Biochemist: The target is a DUF2247 family protein from Erysipelotrichaceae, with this sequence: MLNYVYPLYKDFKFLEMIDFIQNWTWRELNIGLEIELINSVDVIEYSKSILQEGIQNFDLILDLAISEAVEDIKSKVQVLANLEKNEQTDVIMDKWRFAMLLQLYFKRDQYTNVYEKIAEIGADFNHPKDMDGLIYYFPSTGISIEKSWANYIKEQCKRFGIHCP

The starting minibinder is: QNALQQALEEVFEEMRAMRRRGGNPDFAAAAAGPDDDDDDDDDRAYVLLFRLRRVLRQLLALRR

Predicted starting complex, target first:
């Protein structure tokens, strides 16, 4: 897995996506918090949304749900993440990139520069190969960016077990 | 539905408020608190946790 920097793209709104992507692990959330795609408020609101009787680690999730944003949320997330089996970091990063591109896809009509935003995400993640057809300044593949984007979303939904519209 | 979601948020807020007043009452696990045996705070914590669990069960039953 190539190392990469924290994403410069800052338009991602995690809480808008929790009804679409419902299988986040705490290891995935820990990395999302580490790379600043999500913040302490996101974690608190997420914890409130998944809390139910009988959930694994109920006490730790309740503690997060009733936390204040100024508390050390990162440490509490790390405790939960450390209780889970390891996930490969590159797969976790692929899932976060997918979440960003999915949300941008939902909002694509709100921007006049949407293809530039796709390219910004691609650059943030060190130009992953599955985005080659999405980058407006790359050579044409013969398939429109819009169609390639829809195909990317379909493939990532299958990969991550997500029921996307 | 709206009433249950509002009840849930009220329980969360009462728990947060109790933490602010009691220093750090432990609703689920041993928490760093005074070693004094303050049964009144323990009773309120148990009541809030009971209310929380009841609202959560009701929300799950309505999830359809």
């Amino acid at each position: 897995m190539l190392n990469y920097v924290y994403p410069l793209y800052k338009d991602f709104k995690f809480l808008e996506m929790i009804d679409f992507i419902q299988n986040w692990t705490w290891r995935e959330l820990n990395i999302g918090l580490e790379i600043e795609l999500i913040n302490s408020v996101d974690v608190i609101e997420y914890s409130k949304s998944i809390l139910q009787e009988g959930i694994q680690n109920f006490d730790l999730i309740l503690d997060l749900a009733i936390s204040e944003a100024v508390e050390d949320i990162k440490s509490k997330v790390q405790v939960l993440a450390n209780l889970e089996k390891n996930e490969q970091t590159d797969v976790i990063m692929d899932k976060w990139r997918f979440a960003m591109l999915l949300q941008l896809y939902f909002k694509r009509d709100q921007y006049t520069n949407v293809y530039e935003k796709i390219a910004e995400i691609g650059a943030d993640f060190n130009h992953p190969k599955d985005m080659d057809g999405l980058i407006y300044y790359f050579p044409s593949t013969g398939i429109s960016i819009e169609k390639s984007w829809a195909n990317y979303i379909k493939e990532q939904c299958k990969r991550f077990g997500i029921h996307c519209p | 539905q709206n009433a249950l979601q509002q009840a849930l948020e009220e329980v969360f807020e009462e728990m947060r408020a109790m933490r602010r007043r009691g220093g750090n009452p432990d609703f689920a696990a041993a928490a760093a608190g005074p070693d004094d045996d303050d049964d009144d705070d323990d009773d309120r914590a148990y009541v809030l946790l009971f209310r929380l669990r009841r609202v959560l069960r009701q929300l799950l039953a309505l999830r359809r």

Structural biologist: Every structure and outcome here reflects a computed view of the interface, not a laboratory measurement.

Biochemist: With that design as our reference, what does mutating the binder's valine 47 to glutamate do?

Structural biologist: The modelled interface improves greatly, and this mutant becomes the reference. Neither side chain, on helix 2, keeps in contact with the target, and the binder's Phe12 even loses its packing against target Ile66. The contacts don't explain the gain.

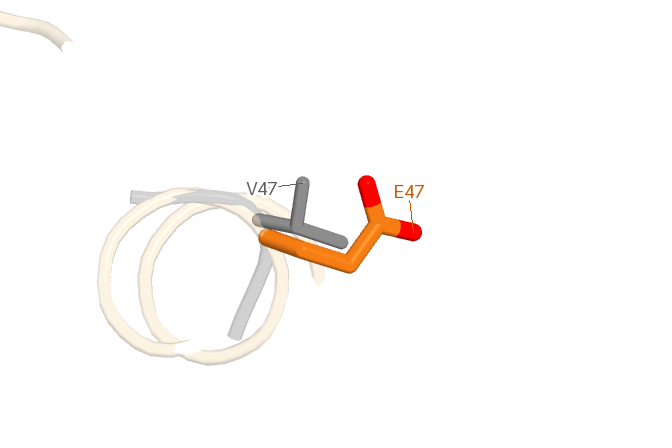
Valine 47 to glutamate, with the old side chain gray and the new one orange; target residues, blue in close-ups, are too distant to appear here. Only one of the repeated predictions is pictured each time, with dashes for its possible hydrogen bonds; some don't hold up in repeat predictions, and the text doesn't count them.

Biochemist: What about glutamate 9 to alanine, on helix 1?

Structural biologist: Computed binding is about the same, so we keep Glu9. Its salt bridge to target Lys48 disappears. Meanwhile, the binder's Arg16 pairs with target Glu68 and moves its backbone hydrogen bond from target Ala65 to Ser67, which may compensate.

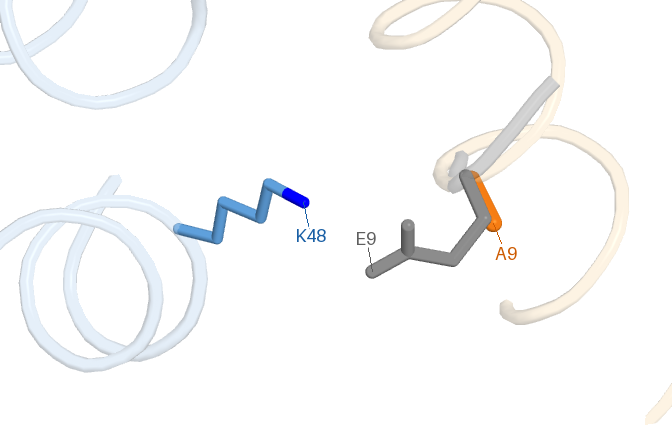
Glutamate 9 to alanine, beside target Lys48.

Biochemist: And alanine 28 to histidine, in the loop?

Structural biologist: The prediction hardly moves, and the reference stays. Both residues rest against target Asp59, so the larger ring finds no new partner.

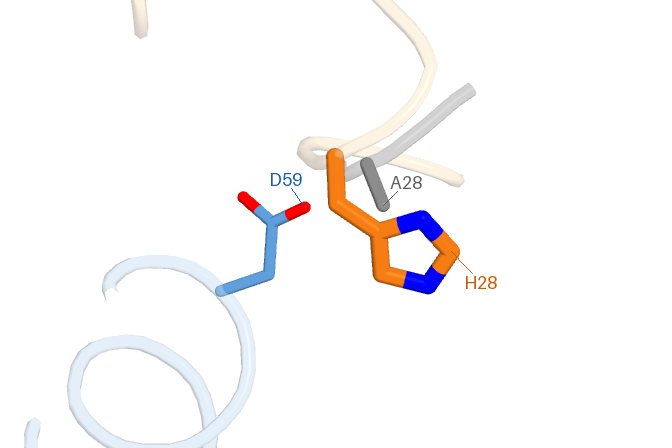
Alanine 28 to histidine, with target Asp59.

Biochemist: How does arginine 21 to alanine fare?

Structural biologist: It is computed to be neutral and isn't kept. This helix 1 position has no lasting contact with the target either way.

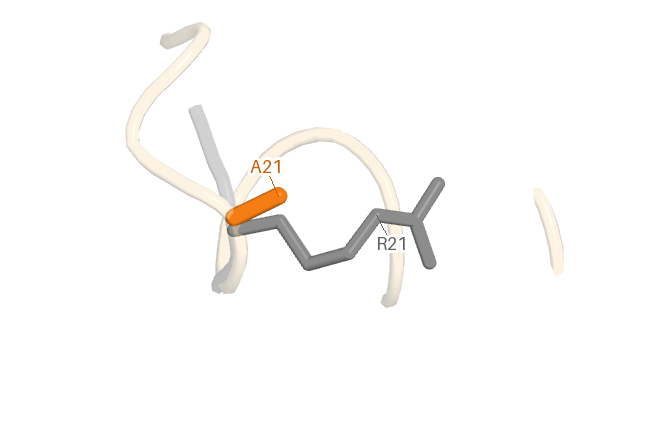
Arginine 21 to alanine, with no target residue near enough to draw.

Biochemist: Suppose we change leucine 60 to methionine, on helix 2?

Structural biologist: Predicted binding stays level, so Leu60 remains. Leucine only grazes target Gln52, while the longer, flexible methionine settles against it, to no evident benefit.

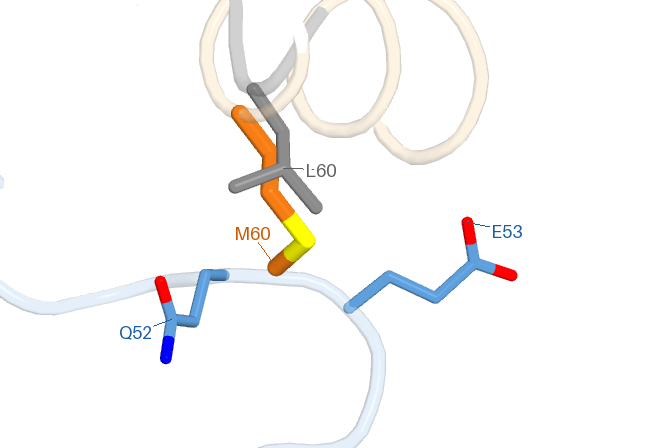
Leucine 60 to methionine, near target Gln52 and Glu53.

Biochemist: What happens with phenylalanine 27 to tryptophan?

Structural biologist: It is a comparable predicted binder, and the reference stands. In the loop, phenylalanine touches target Ile66, and the larger tryptophan reaches Leu62 as well. The binder's Arg19 gains a salt bridge to target Glu71, while its Ala28 leaves target Asp59. These changes may offset one another.

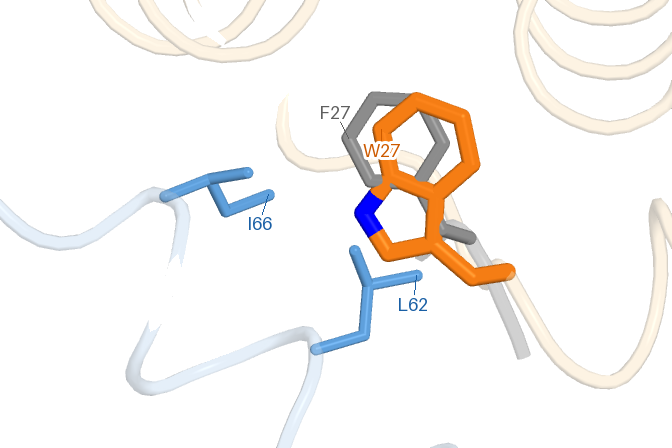
Phenylalanine 27 to tryptophan, with target Leu62 and Ile66.

Biochemist: And arginine 16 to tyrosine, on helix 1?

Structural biologist: Computed binding goes down sharply, so we keep Arg16. Although close to the target's positive Lys48, arginine hydrogen-bonds to the backbone of target Ala65 and lies against Ile66. The mutant can't be placed reliably, so its contacts are unknown. A rigid ring probably can't reproduce arginine's flexible reach to that backbone.

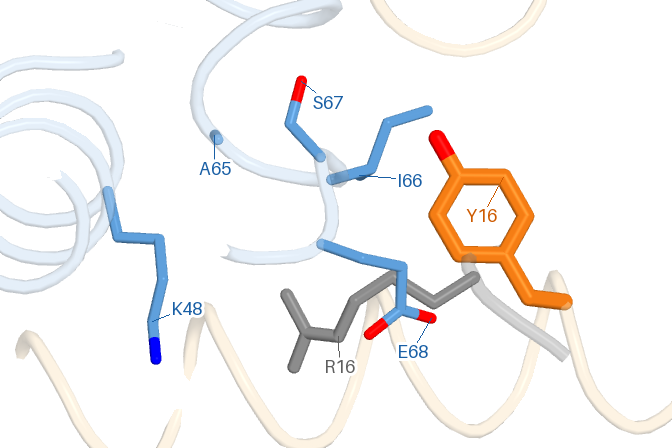
Arginine 16 to tyrosine, overlaid on the reference pose, with target Lys48, Ala65 and Ile66.

Biochemist: What about alanine 28 to glycine?

Structural biologist: The modelled interface is about as good, and Ala28 stays. Without the methyl group, the loop only brushes target Asp59. Together with the histidine result, that suggests this contact matters little.

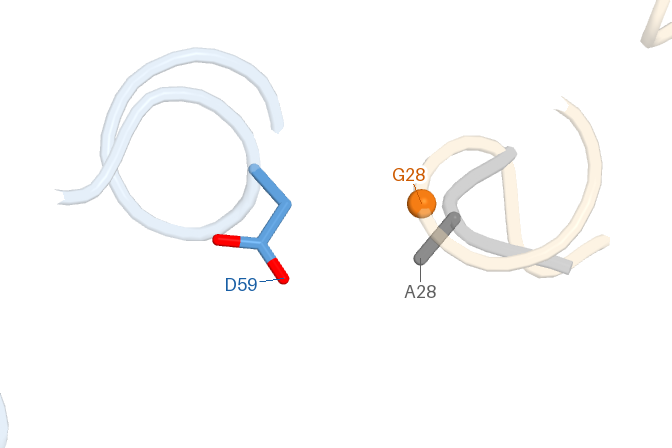
Alanine 28 to glycine, beside target Asp59.

Biochemist: And alanine 32 to leucine?

Structural biologist: Computed binding is essentially unchanged, as is the reference. Neither residue engages the target from this part of the loop, so the extra hydrophobic surface seems to go unused.

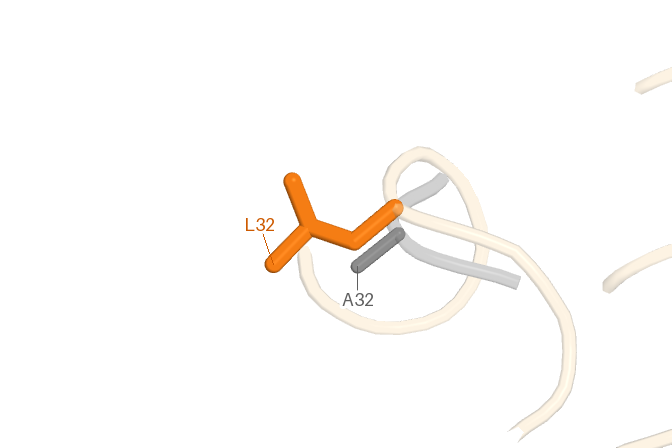
Alanine 32 to leucine, with no target residue close enough to show.

Biochemist: What does arginine 19 to glutamine do, on helix 1?

Structural biologist: It gives a much poorer predicted binder and is dropped. Arginine packs against target Ile66 and forms a salt bridge with Asp63, despite the target's Lys76 nearby. Neutral glutamine keeps the packing but loses the bridge, suggesting that pairing with an acidic residue outweighs any repulsion from that lysine.

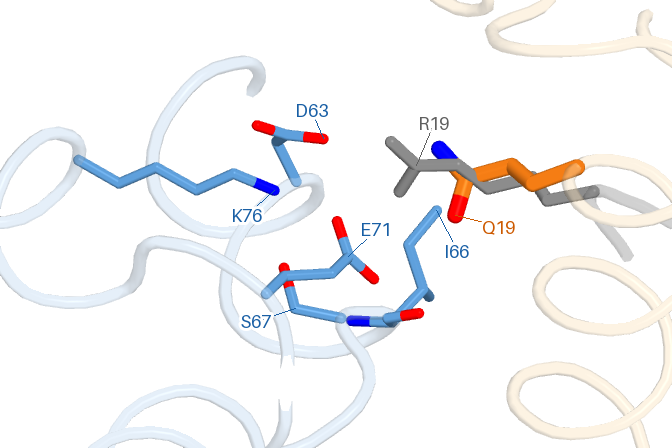
Arginine 19 to glutamine, among target Asp63, Ile66, Glu71 and Lys76.

Biochemist: How about leucine 59 to arginine, on helix 2?

Structural biologist: That is computed to be favorable, and Arg59 joins Glu47 in the reference. Leucine has no stable contact, whereas arginine hydrogen-bonds to the backbone of target Lys48, Ser49 and Leu51 and leans on Ser49. A target helix ends there, probably exposing carbonyls that suit arginine's positive, hydrogen-donating tip. The binder's Arg63 also reaches the Ser49 backbone, and its Phe12 regains target Ile66, though its Leu52 loses target Leu51.

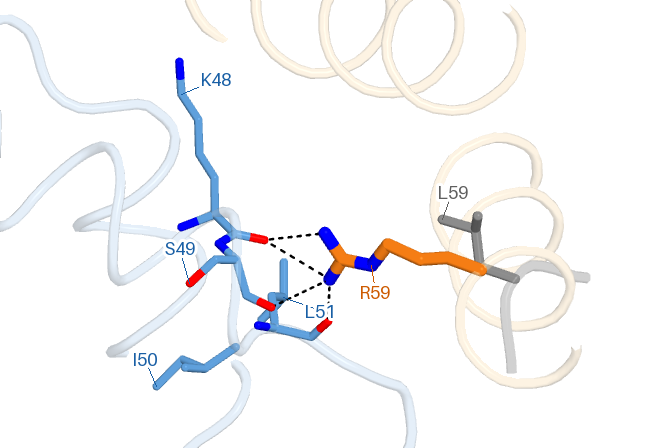
Leucine 59 to arginine, with target Lys48, Ser49, Ile50 and Leu51.

Biochemist: And arginine 53 to lysine, on the same helix?

Structural biologist: The modelled interface deteriorates badly, so Arg53 stays. Arginine lies along target Glu53 and forms a salt bridge with it, while lysine sits against target Phe58 instead. The binder's Leu56 loses target Gln52 and Phe58, its Arg59 stops packing against target Ser49, and its Asp26 approaches the like-charged target Asp63. Since lysine is also positive, arginine's shape may be what keeps the surrounding contacts seated.

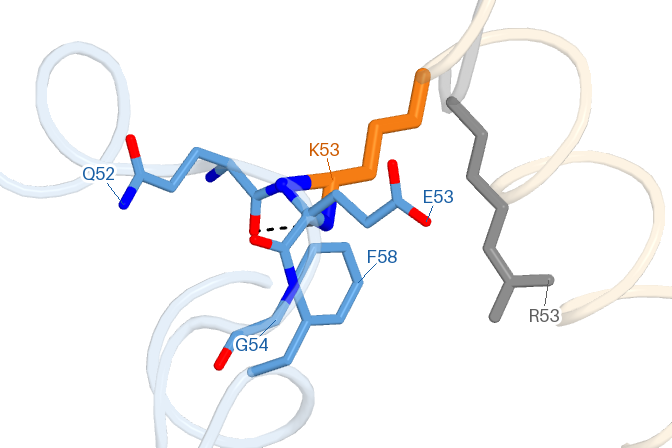
Arginine 53 to lysine, near target Gln52, Glu53 and Phe58.

Biochemist: What about alanine 30 to isoleucine?

Structural biologist: It is neutral in the prediction and isn't adopted. Small or branched, this loop residue finds no consistent partner on the target.

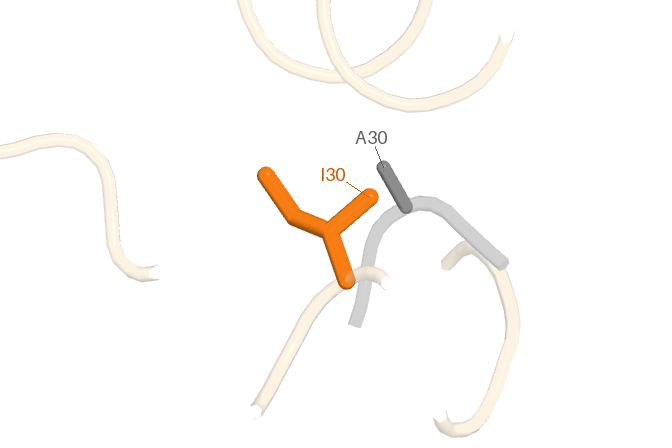
Alanine 30 to isoleucine, with no target residue within drawing range.

Biochemist: Suppose we change leucine 56 to lysine?

Structural biologist: That is computed to be strongly unfavorable, and we keep Leu56. From helix 2, leucine nestles among target Leu51, Gln52 and Phe58. The mutant has no dependable docked arrangement, plausibly because burying a charge in that largely hydrophobic patch is costly.

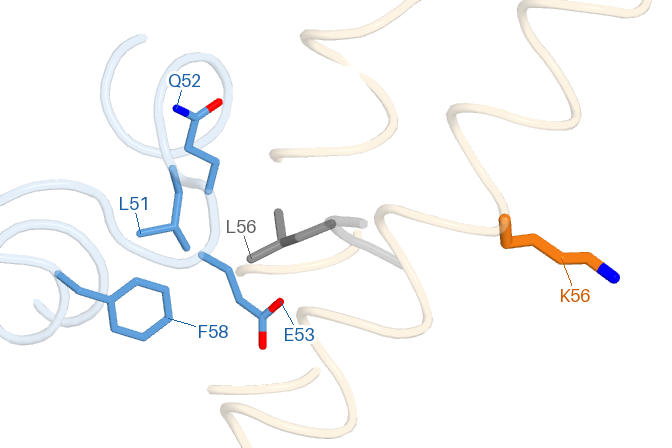
Leucine 56 to lysine, overlaid on the reference pose, with target Leu51, Gln52 and Phe58.

Biochemist: And leucine 60 to alanine?

Structural biologist: Computed binding holds steady, and so does the reference. Only a glancing touch on target Gln52 is lost. As with methionine, side-chain size seems unimportant here.

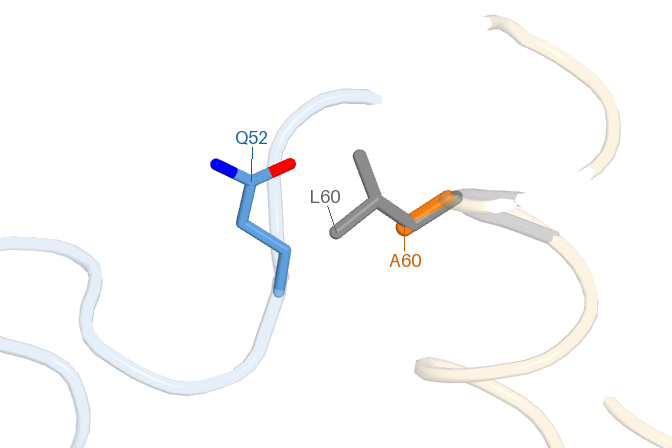
Leucine 60 to alanine, beside target Gln52.

Biochemist: How does arginine 19 to lysine fare?

Structural biologist: It is a similar predicted binder, so Arg19 remains. Lysine trades the salt bridge with target Asp63 for one with Glu71, and stays near target Lys76. It still packs against target Ile66 and adds a hydrogen bond to its backbone, though the binder's Phe12 loses that residue. Set beside glutamine, this suggests that positive charge matters more than the particular acidic partner.

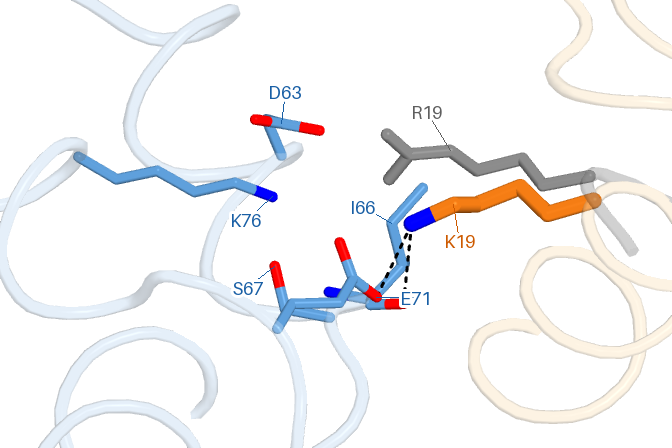
Arginine 19 to lysine, among target Asp63, Ile66, Glu71 and Lys76.

Biochemist: What if we combine leucine 8 to isoleucine, phenylalanine 12 to glutamate, arginine 57 to phenylalanine and leucine 60 to serine?

Structural biologist: Computed binding goes down steeply, and none is kept. In the reference, Phe12 sits among target Lys48, Leu51, Leu62, Ala65 and Ile66, and the binder's Arg57 forms a salt bridge with target Glu53. Its Leu8 and Leu60 merely skim target Lys48 and Gln52, respectively. The mutant's placement is too uncertain to read contacts from. A charge in Phe12's hydrophobic site is a likely cause, as is losing Arg57, but the mutations can't be separated.

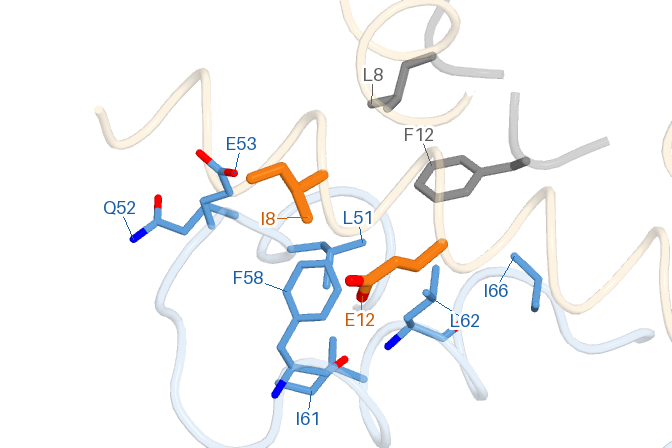
Phenylalanine 12 to glutamate and leucine 8 to isoleucine, overlaid on the reference pose, with target Leu51, Phe58, Leu62 and Ile66.

Biochemist: And if we combine phenylalanine 27 to proline, alanine 30 to isoleucine, alanine 31 to arginine and leucine 60 to alanine?

Structural biologist: The modelled interface improves, and all four enter the reference. None of the new side chains holds a target contact, and Phe27's packing against target Ile66 is gone. Instead, the binder's Pro25 meets target Ile66, and its Asp26 meets target Leu62, albeit near the like-charged Asp59. The binder's Arg53 loses its salt bridge to target Glu53 but still lies against it. The loop may have reshaped favorably. Ile30 and Ala60 are each neutral alone, but no single mutation can be credited.

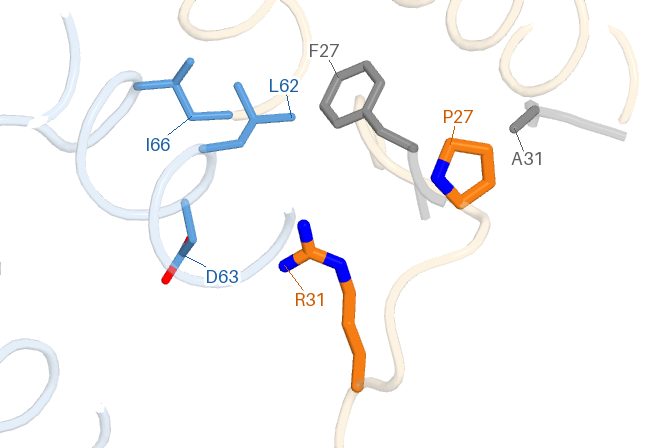
Phenylalanine 27 to proline and alanine 31 to arginine, with target Leu62, Asp63 and Ile66.

Biochemist: What about phenylalanine 12 to leucine, on helix 1?

Structural biologist: Predicted binding is much the same, so Phe12 stays. Leucine retains target Lys48 and Ile66 but gives up Leu51, Leu62 and Ala65. The binder's Arg16 gains packing against target Glu68, while its Asp26 leaves target Leu62. A smaller hydrophobic residue apparently suffices.

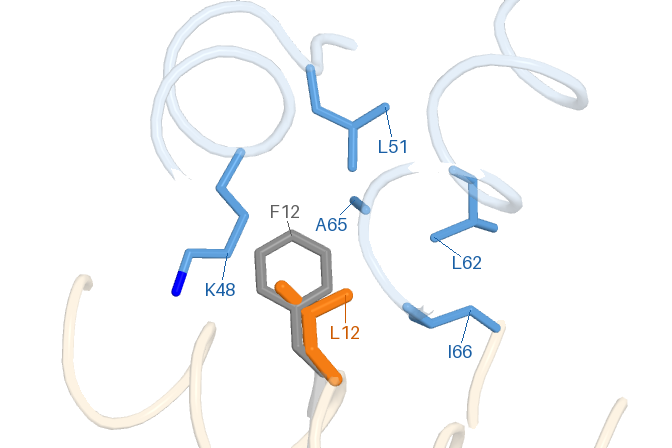
Phenylalanine 12 to leucine, among target Lys48, Leu51, Leu62, Ala65 and Ile66.

Biochemist: Which design comes out best overall?

Structural biologist: The one carrying Pro27, Ile30, Arg31, Glu47, Arg59 and Ala60. It is a far better predicted binder than the start, with a confidently modelled interface. Its sequence is: QNALQQALEEVFEEMRAMRRRGGNPDPAAIRAGPDDDDDDDDDRAYELLFRLRRVLRQRAALRR

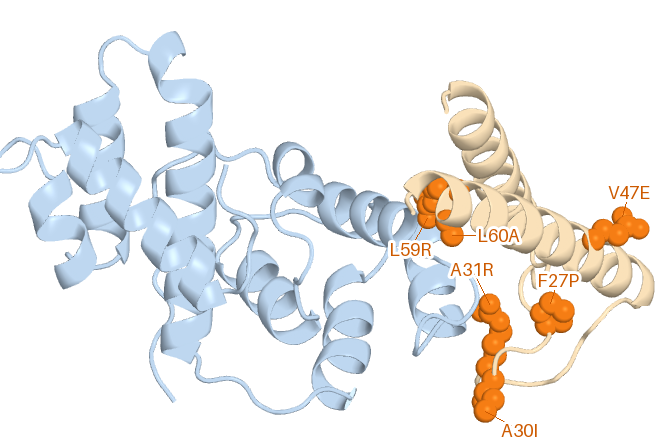
The whole final complex, with the target pale blue, the binder pale orange and side chains that differ from the start as orange spheres.

Biochemist: So what does this target want from a binder?

Structural biologist: The predictions favor hydrophobic packing bordered by positive side chains. Binder position 56 suits leucine, against target Leu51 and Phe58, and position 12 accepts phenylalanine or leucine beside target Ile66. The binder's Met15 and Leu52 also cover target Leu62, though neither is tested by mutation.

Around that core, they favor arginine at binder positions 16 and 53, arginine or lysine at 19 to pair with target Asp63 or Glu71, and arginine at 59 to reach the backbone around target Ser49. They also favor Glu47, for reasons the contacts don't reveal, and Pro27, Ile30, Arg31 and Ala60 as a group. The single mutations at binder positions 9, 21, 27, 28, 30, 32 and 60 make little difference.

The predictions argue against lysine at 53 or 56, tyrosine at 16, losing the positive charge at 19 and, less certainly, placing a charge at 12 or replacing Arg57.